User: The target is a bacterial Raf kinase inhibitor-like protein of the YbhB/YbcL family, and the binder is an antibody Fv.

Target sequence: MDIKVTSTAFKDGDMIPSLYTCDGKDISPEITFSDAPKETVSFALIADDPDAPMGTWVHWVLYNLPAATLALAEAVPLDAELPDGSRHGRNSWGRLGYGGPCPPGGTHRYFFKLYALDAELELAAGASKEQLLAAMNGHVLASTETMGVYSRR

Starting VH and VL: VH: EVQLVESGAEVKKPGSSVKVSCKASGDTFRNLVISWVRQAPGQGLEWMGGIDPFFDSTNYAQKFQGRVTITADESTSTAYMELSSLRSEDTAVYYCARIDYVYDRSKGARIFIDVWGQGTTVTVSS VL: QSALTQPASVSGSLGQSVTISCTGSSSNIGGRGLVSWYQQHPGKAPNLMIYDSKRASGVSNRFSGSKSGNTASLTISGLQAEDEADYYCSSYDTDKQFVFGGGTKLTVL

Predicted complex (target, then binder):
Amino acid sequence: MDIKVTSTAFKDGDMIPSLYTCDGKDISPEITFSDAPKETVSFALIADDPDAPMGTWVHWVLYNLPAATLALAEAVPLDAELPDGSRHGRNSWGRLGYGGPCPPGGTHRYFFKLYALDAELELAAGASKEQLLAAMNGHVLASTETMGVYSRR
Amino acid sequence: EVQLVESGAEVKKPGSSVKVSCKASGDTFRNLVISWVRQAPGQGLEWMGGIDPFFDSTNYAQKFQGRVTITADESTSTAYMELSSLRSEDTAVYYCARIDYVYDRSKGARIFIDVWGQGTTVTVSS
Amino acid sequence: QSALTQPASVSGSLGQSVTISCTGSSSNIGGRGLVSWYQQHPGKAPNLMIYDSKRASGVSNRFSGSKSGNTASLTISGLQAEDEADYYCSSYDTDKQFVFGGGTKLTVL
Repeated sequence: MDIKVTSTAFKDGDMIPSLYTCDGKDISPEITFSDAPKETVSFALIADDPDAPMGTWVHWVLYNLPAATLALAEAVPLDAELPDGSRHGRNSWGRLGYGGPCPPGGTHRYFFKLYALDAELELAAGASKEQLLAAMNGHVLASTETMGVYSRR
Repeated sequence: EVQLVESGAEVKKPGSSVKVSCKASGDTFRNLVISWVRQAPGQGLEWMGGIDPFFDSTNYAQKFQGRVTITADESTSTAYMELSSLRSEDTAVYYCARIDYVYDRSKGARIFIDVWGQGTTVTVSS
Repeated sequence: QSALTQPASVSGSLGQSVTISCTGSSSNIGGRGLVSWYQQHPGKAPNLMIYDSKRASGVSNRFSGSKSGNTASLTISGLQAEDEADYYCSSYDTDKQFVFGGGTKLTVL
């Protein structure tokens, strides 16, 4: 049984609606998790753009999502600590939470990567993607991804 | 049509710094990813680094890490490349150039250099 | 020395065809890296000729690009005197670095 991540906002490989981008309200899309390993203690989510010309641009860092999590509603609050005990890290703008697609040119791919973990991480809010990856090392039970594209014309 | 106009020739002494400007026109400046490439006399092309003004992000060639600083001024639509601790082997023509994209669903956005400035000659001599 | 290897020189007679090779690795040409080709006349800035096997705007159909594995090729057919120039290949590698070949001097005989 393979872990899955999907969104009702876009199909894998399809264009992300402008609502979730700098051309709209710049809010996070709905994200649905399924088929996680039974041993899962927490989830982490990383959204990033590997097509940014000066290096991968991180759009969203979120971790310590509870094992019972089945979905993130659209427009997840940008707070450092969320009511469910999950925590936001810093994106490449240096801000907490989600920042939407805003490619300066061309069509870019935006990957939403989900990690099922065997532990709750001892990692304070505000962590970078690199710090989260280091903290997850040795704890990843399964991972999956979905991808949407966006261009500004 | 994107056009890049560079600052004039410079003569510098060893140990000093040079800052070359690149004024862009023909598109919104925040959408222009600017790269810097140099060419020593009789030598090939050598990438130095680039800047994405939209994200205010830079990437430097490993050879120049620590000596090169690339910046952008959105209010004047101008990118800058500063090279410090100049040596005689830094004598070269310095080009600014625009990065453009080709999208492929399986490979994503892939980038290349398409528009070049006319070059700025920097001479480092004692 | 250069991450991409080109012959130092090639030559051909007026009206003939020449091919300039550019050999890299799986981290650039052989992988995701887009290959571009530049023509440079003496004292001038480089000019984009080919990107991802497509001709840049205004470039004659005598110029064509291709790649196979780790090697890209620029072919110039119907050689003309004005084709005499330096030619550089370039790619963007997995380390997010632009790399150039050492350049090839084309002599038209």

What does the site look like?

Reply: It is mostly loops, notably target P50 to G55 and C102 to T107, alongside strand residues such as W57, H108 and R109. Numbering runs sequentially along each chain, and binder residues are marked VH or VL. All structures and outcomes here are computed, and only experiments could confirm them.

User: What happens with VH G50S and VL K96V?

Reply: The pair is predicted to bind more weakly, so the start remains the running best. VH G50 only grazes target M54, while VL K96 hydrogen-bonds to the target P50 backbone and rests on G55. Valine cannot supply lysine's side-chain bond, and serine may crowd its neighbours, but the variant has no reliable pose to check either idea.

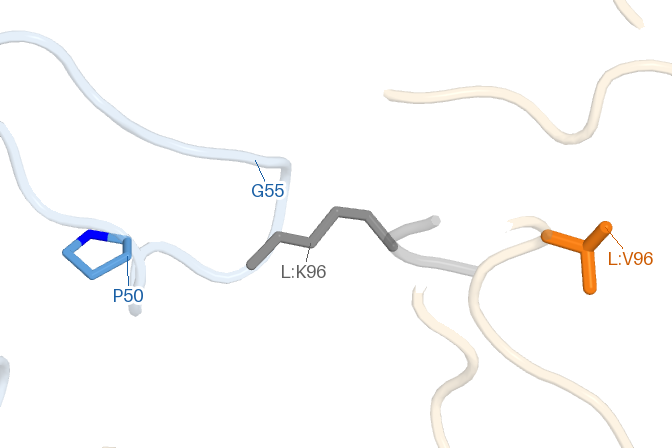
VL K96V is overlaid on the earlier pose near target P50 and G55, with the old side chain gray, the new one orange and target residues blue. In every panel, a dashed line is a polar contact in that particular model; only those that persist from model to model count as bonds in the text.

User: And VH R105L with VH A109P?

Reply: This step is expected to hurt and is dropped. VH R105 hydrogen-bonds to the target G13 backbone, and VH A109 touches target D51 and bonds to it through its own backbone. Proline lacks an amide hydrogen and could break that bond, although the new contacts are uncertain.

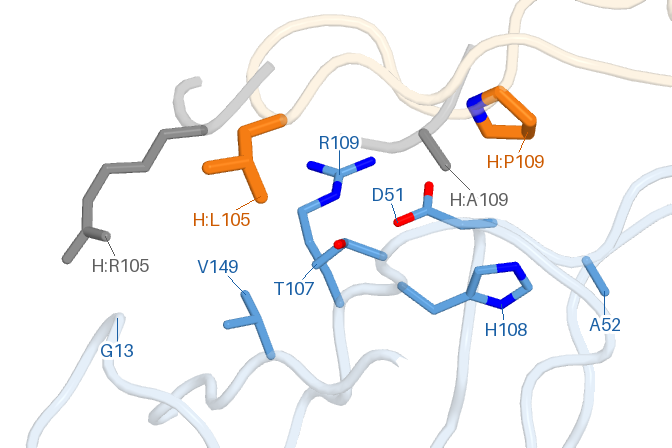
VH A109P and R105L are shown near target G13, D51 and R109.

User: What about VH F54Y?

Reply: It is a predicted gain and becomes the running best. Either ring in this CDR-H2 position lies against target C102. Tyrosine adds a hydroxyl, but the unchanged contact does not explain the improvement.

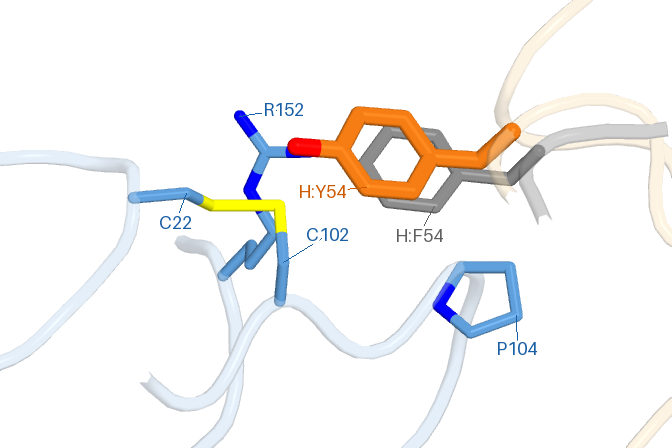
VH F54Y is shown with target C22, C102, P104 and R152.

User: How do VH Y103F and VH R105L fare?

Reply: They are predicted to boost binding, and both carry forward. In CDR-H3, VH F103 keeps tyrosine's contact with target T107 and also meets R109. VH L105 exchanges arginine's hold on target G13 for packing against M147. Nonpolar side chains may suit this patch, though the step cannot divide the credit.

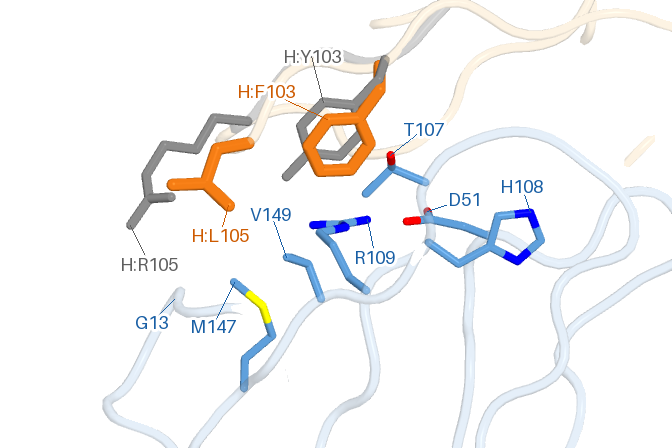
VH Y103F and R105L appear with target G13, T107, R109 and M147.

User: What does VH F103H do?

Reply: It brings a large predicted loss, so phenylalanine stays. That ring lies against target T107 and R109, whereas the histidine variant cannot be placed with confidence. A smaller, more polar ring probably covers this surface less well.

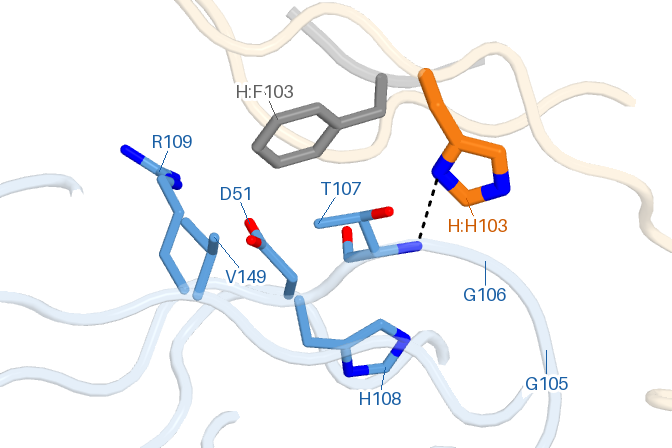
VH F103H is drawn beside target T107, H108 and R109.

User: And VH V33F with VH I51F?

Reply: The variant is far inferior by the score and is set aside. VH V33, in CDR-H1, nestles against target P53 and P104, while VH I51 hardly reaches target M54. The bulky rings may not fit, but their placement is unresolved and neither can be blamed alone.

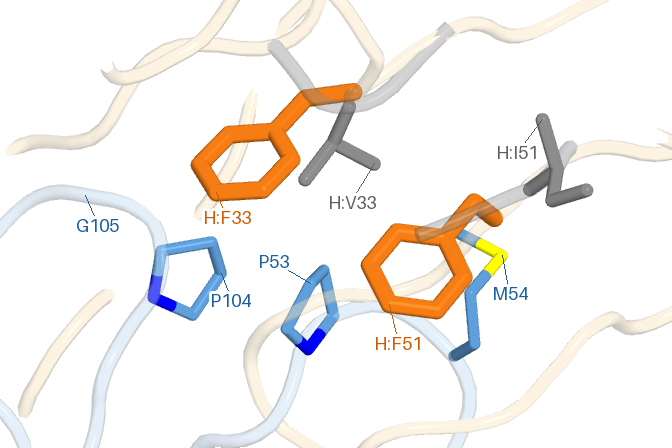
VH V33F and I51F are overlaid on the earlier pose near target P53, M54 and P104.

User: What about VH F55V plus VH F103I?

Reply: Binding is predicted to be much weaker, and neither is kept. VH F55 contacts target W57, W93 and C102, while VH F103 covers target T107 and R109. No dependable pose emerges, but branched side chains plausibly lack the reach and flat faces of the rings.

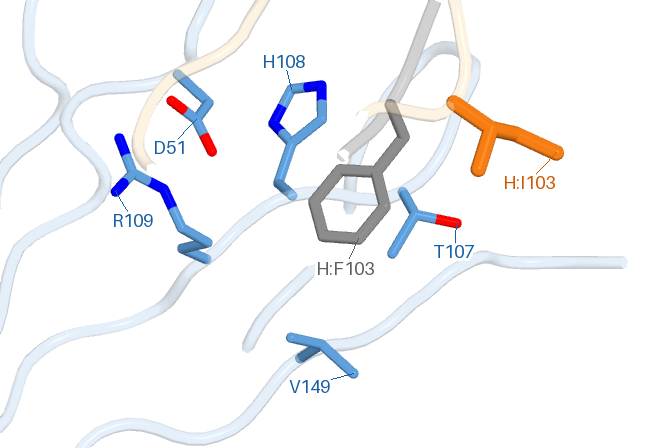
VH F103I is shown near target T107, H108 and R109.

User: How about VH F55Y with VH I111Y?

Reply: This pair is predicted to bind more tightly and joins the running best. VH Y55 still lies against target W57 and W93, reaches P104 and hydrogen-bonds to the C102 backbone. VH Y111 retains isoleucine's packing against target P53 and adds hydrogen bonds to H108 and the D51 backbone. Both tyrosines seem to satisfy polar groups beside nonpolar surfaces, though their separate worth is unknown.

Elsewhere, VH Y54 gains a hydrogen bond to target R152, and some packing shifts, with VH Y101 leaving target H108 and VL K96 leaving target G55.

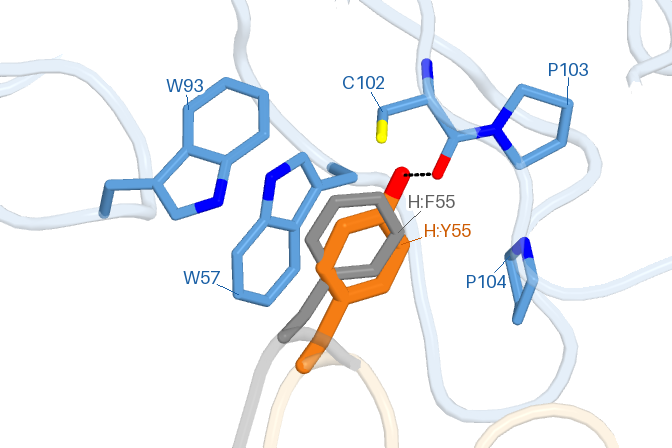
VH F55Y appears among target W57, W93, C102 and P104.

User: What follows from VH Y55T?

Reply: It is predicted to diminish binding, so tyrosine remains. Threonine touches only target W57, giving up W93, P104 and the bond to the C102 backbone. VH S57 picks up target W57, but that apparently cannot make up for the shorter side chain.

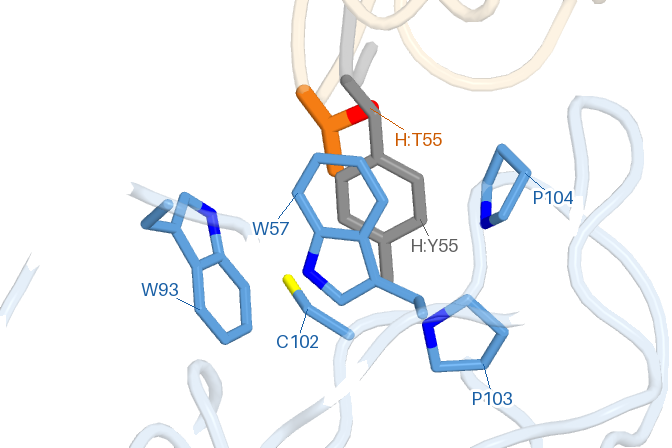
VH Y55T is drawn with target W57, W93, C102 and P104.

User: And VH Y55F together with VH N59P?

Reply: They are expected to hurt badly and are discarded. VH F55 touches target A52, W57 and P104, but loses W93 and, lacking the hydroxyl, the C102 backbone bond. VH P59 contacts target M54 as asparagine does. VH Y54 switches its hydrogen bond from target R152 to the C102 backbone, and VH Y111 loses its bond to target H108. Either the missing hydroxyl or proline's rigid backbone could drive this rearrangement.

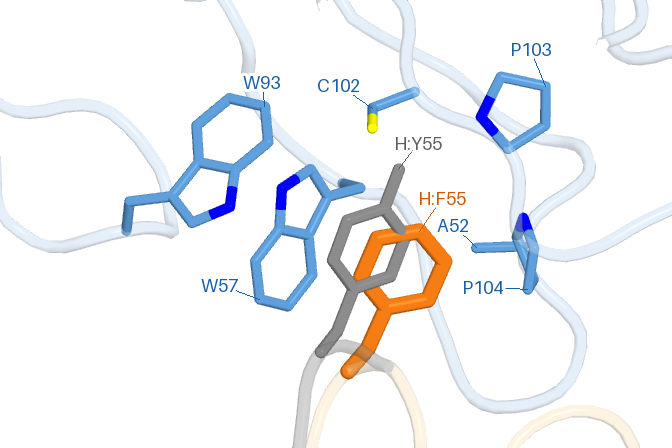
VH Y55F is shown beside target A52, W57, W93, C102 and P104.

User: What about VH S57A and VH F103Y?

Reply: The predicted loss is large, leaving the running best unchanged. VH A57 settles against target W57, which serine only brushes. VH Y103 keeps target T107 and R109 but misses H108, which phenylalanine touches in the running best. These modest contact changes do not readily explain so large a drop.

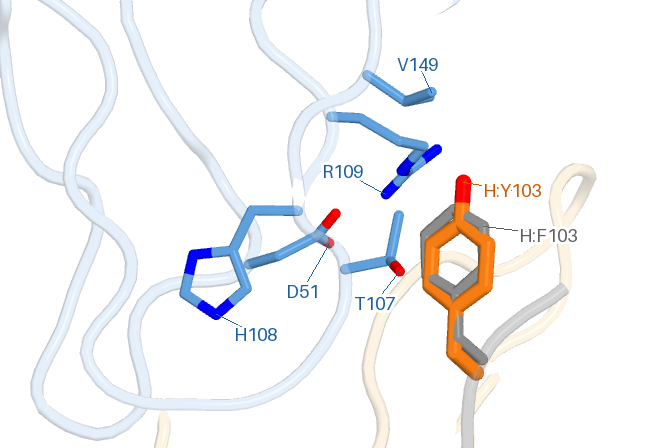
VH F103Y appears near target T107, H108 and R109.

User: And VH F103Y alone?

Reply: It is predicted to bind far more weakly and is not kept. Of target T107, H108 and R109, tyrosine retains only T107. VH L105 also leaves target M147, and VH Y111 loses its bond to target H108, although VL K96 regains target G55. The added hydroxyl seems to unsettle CDR-H3, which suggests that removing it contributes to the earlier predicted gain from VH Y103F with R105L.

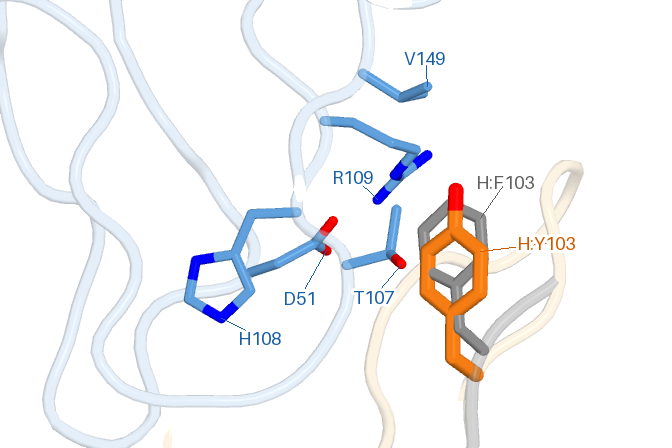
VH F103Y is drawn with target D51, T107, H108, R109 and V149.

User: How do VH D52T and VL Y92Q compare?

Reply: The pair is superior by the score and becomes the running best. VH D52 lies against target P53, whereas threonine contacts target P104. VL Q92, in CDR-L3, preserves tyrosine's hydrogen bond to the target P53 backbone. VH N59 gains a bond to the target M54 backbone and VH S57 meets target W57, though VH R30 now sits near the similarly charged target R152. Removing a charge beside the prolines may be favorable, but neither substitution is isolated.

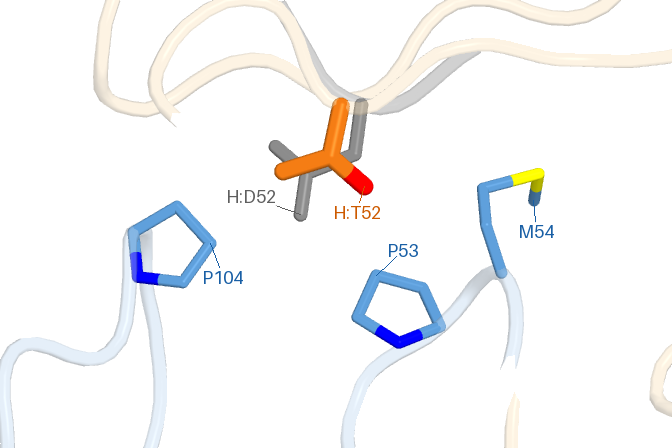
VH D52T is shown with target P53, M54 and P104.

User: What happens with VH Y55E and VH F103Y?

Reply: They are predicted to diminish binding sharply, so neither carries forward. VH E55 holds only target W57, losing W93, P104 and both the packing and backbone bond at C102. VH Y103 again keeps only target T107, while VH L105 and A109 lose their packing against target M147 and D51, respectively. A carboxylate probably suits the tryptophan patch poorly, but VH F103Y could account for much of the drop.

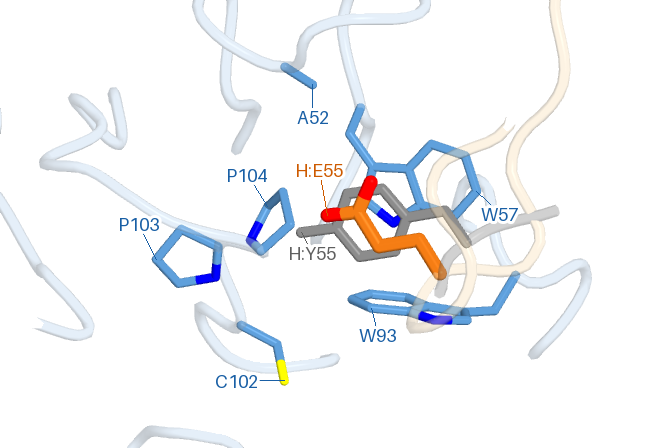
VH Y55E appears beside target W57, W93, C102 and P104.

User: Which design comes out best overall?

Reply: It carries VH D52T, F54Y, F55Y, Y103F, R105L and I111Y, plus VL Y92Q. It is far superior to the start by the score, and its interface is predicted with confidence.

Its sequence is: VH: EVQLVESGAEVKKPGSSVKVSCKASGDTFRNLVISWVRQAPGQGLEWMGGITPYYDSTNYAQKFQGRVTITADESTSTAYMELSSLRSEDTAVYYCARIDYVFDLSKGARYFIDVWGQGTTVTVSS VL: QSALTQPASVSGSLGQSVTISCTGSSSNIGGRGLVSWYQQHPGKAPNLMIYDSKRASGVSNRFSGSKSGNTASLTISGLQAEDEADYYCSSQDTDKQFVFGGGTKLTVL

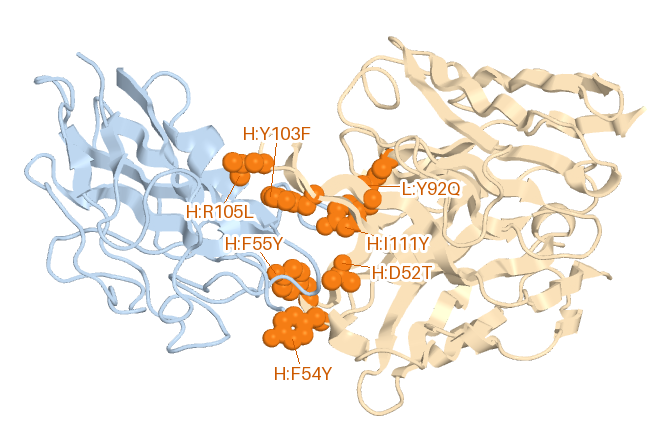
The whole final complex shows the target in pale blue and the binder in pale orange, with side chains that differ from the start as orange spheres.

User: What does this target want from a binder?

Reply: The predictions favor aromatic rings matched to their surroundings. At VH 103 they favor phenylalanine against target T107, H108 and R109. At VH 55 they favor tyrosine, which spans target W57, W93 and P104 and bonds to the C102 backbone. Tyrosine is also preferred over phenylalanine at VH 54.

With support only from paired substitutions, they favor VH Y111 bonding to target D51 and H108, VH L105 against target M147, VH T52 against target P104, and VL Q92 bonding to target P53. The unchanged VH N59 and VL K96 also hydrogen-bond to the backbone of the target loop around P53.

The predictions argue most directly against a more polar ring at VH 103 and a short side chain such as threonine at VH 55. Less certainly, they discourage valine or glutamate at VH 55, isoleucine at VH 103, extra bulk at VH 33, 50 and 51, proline at VH 59 or 109, and giving up the lysine at VL 96.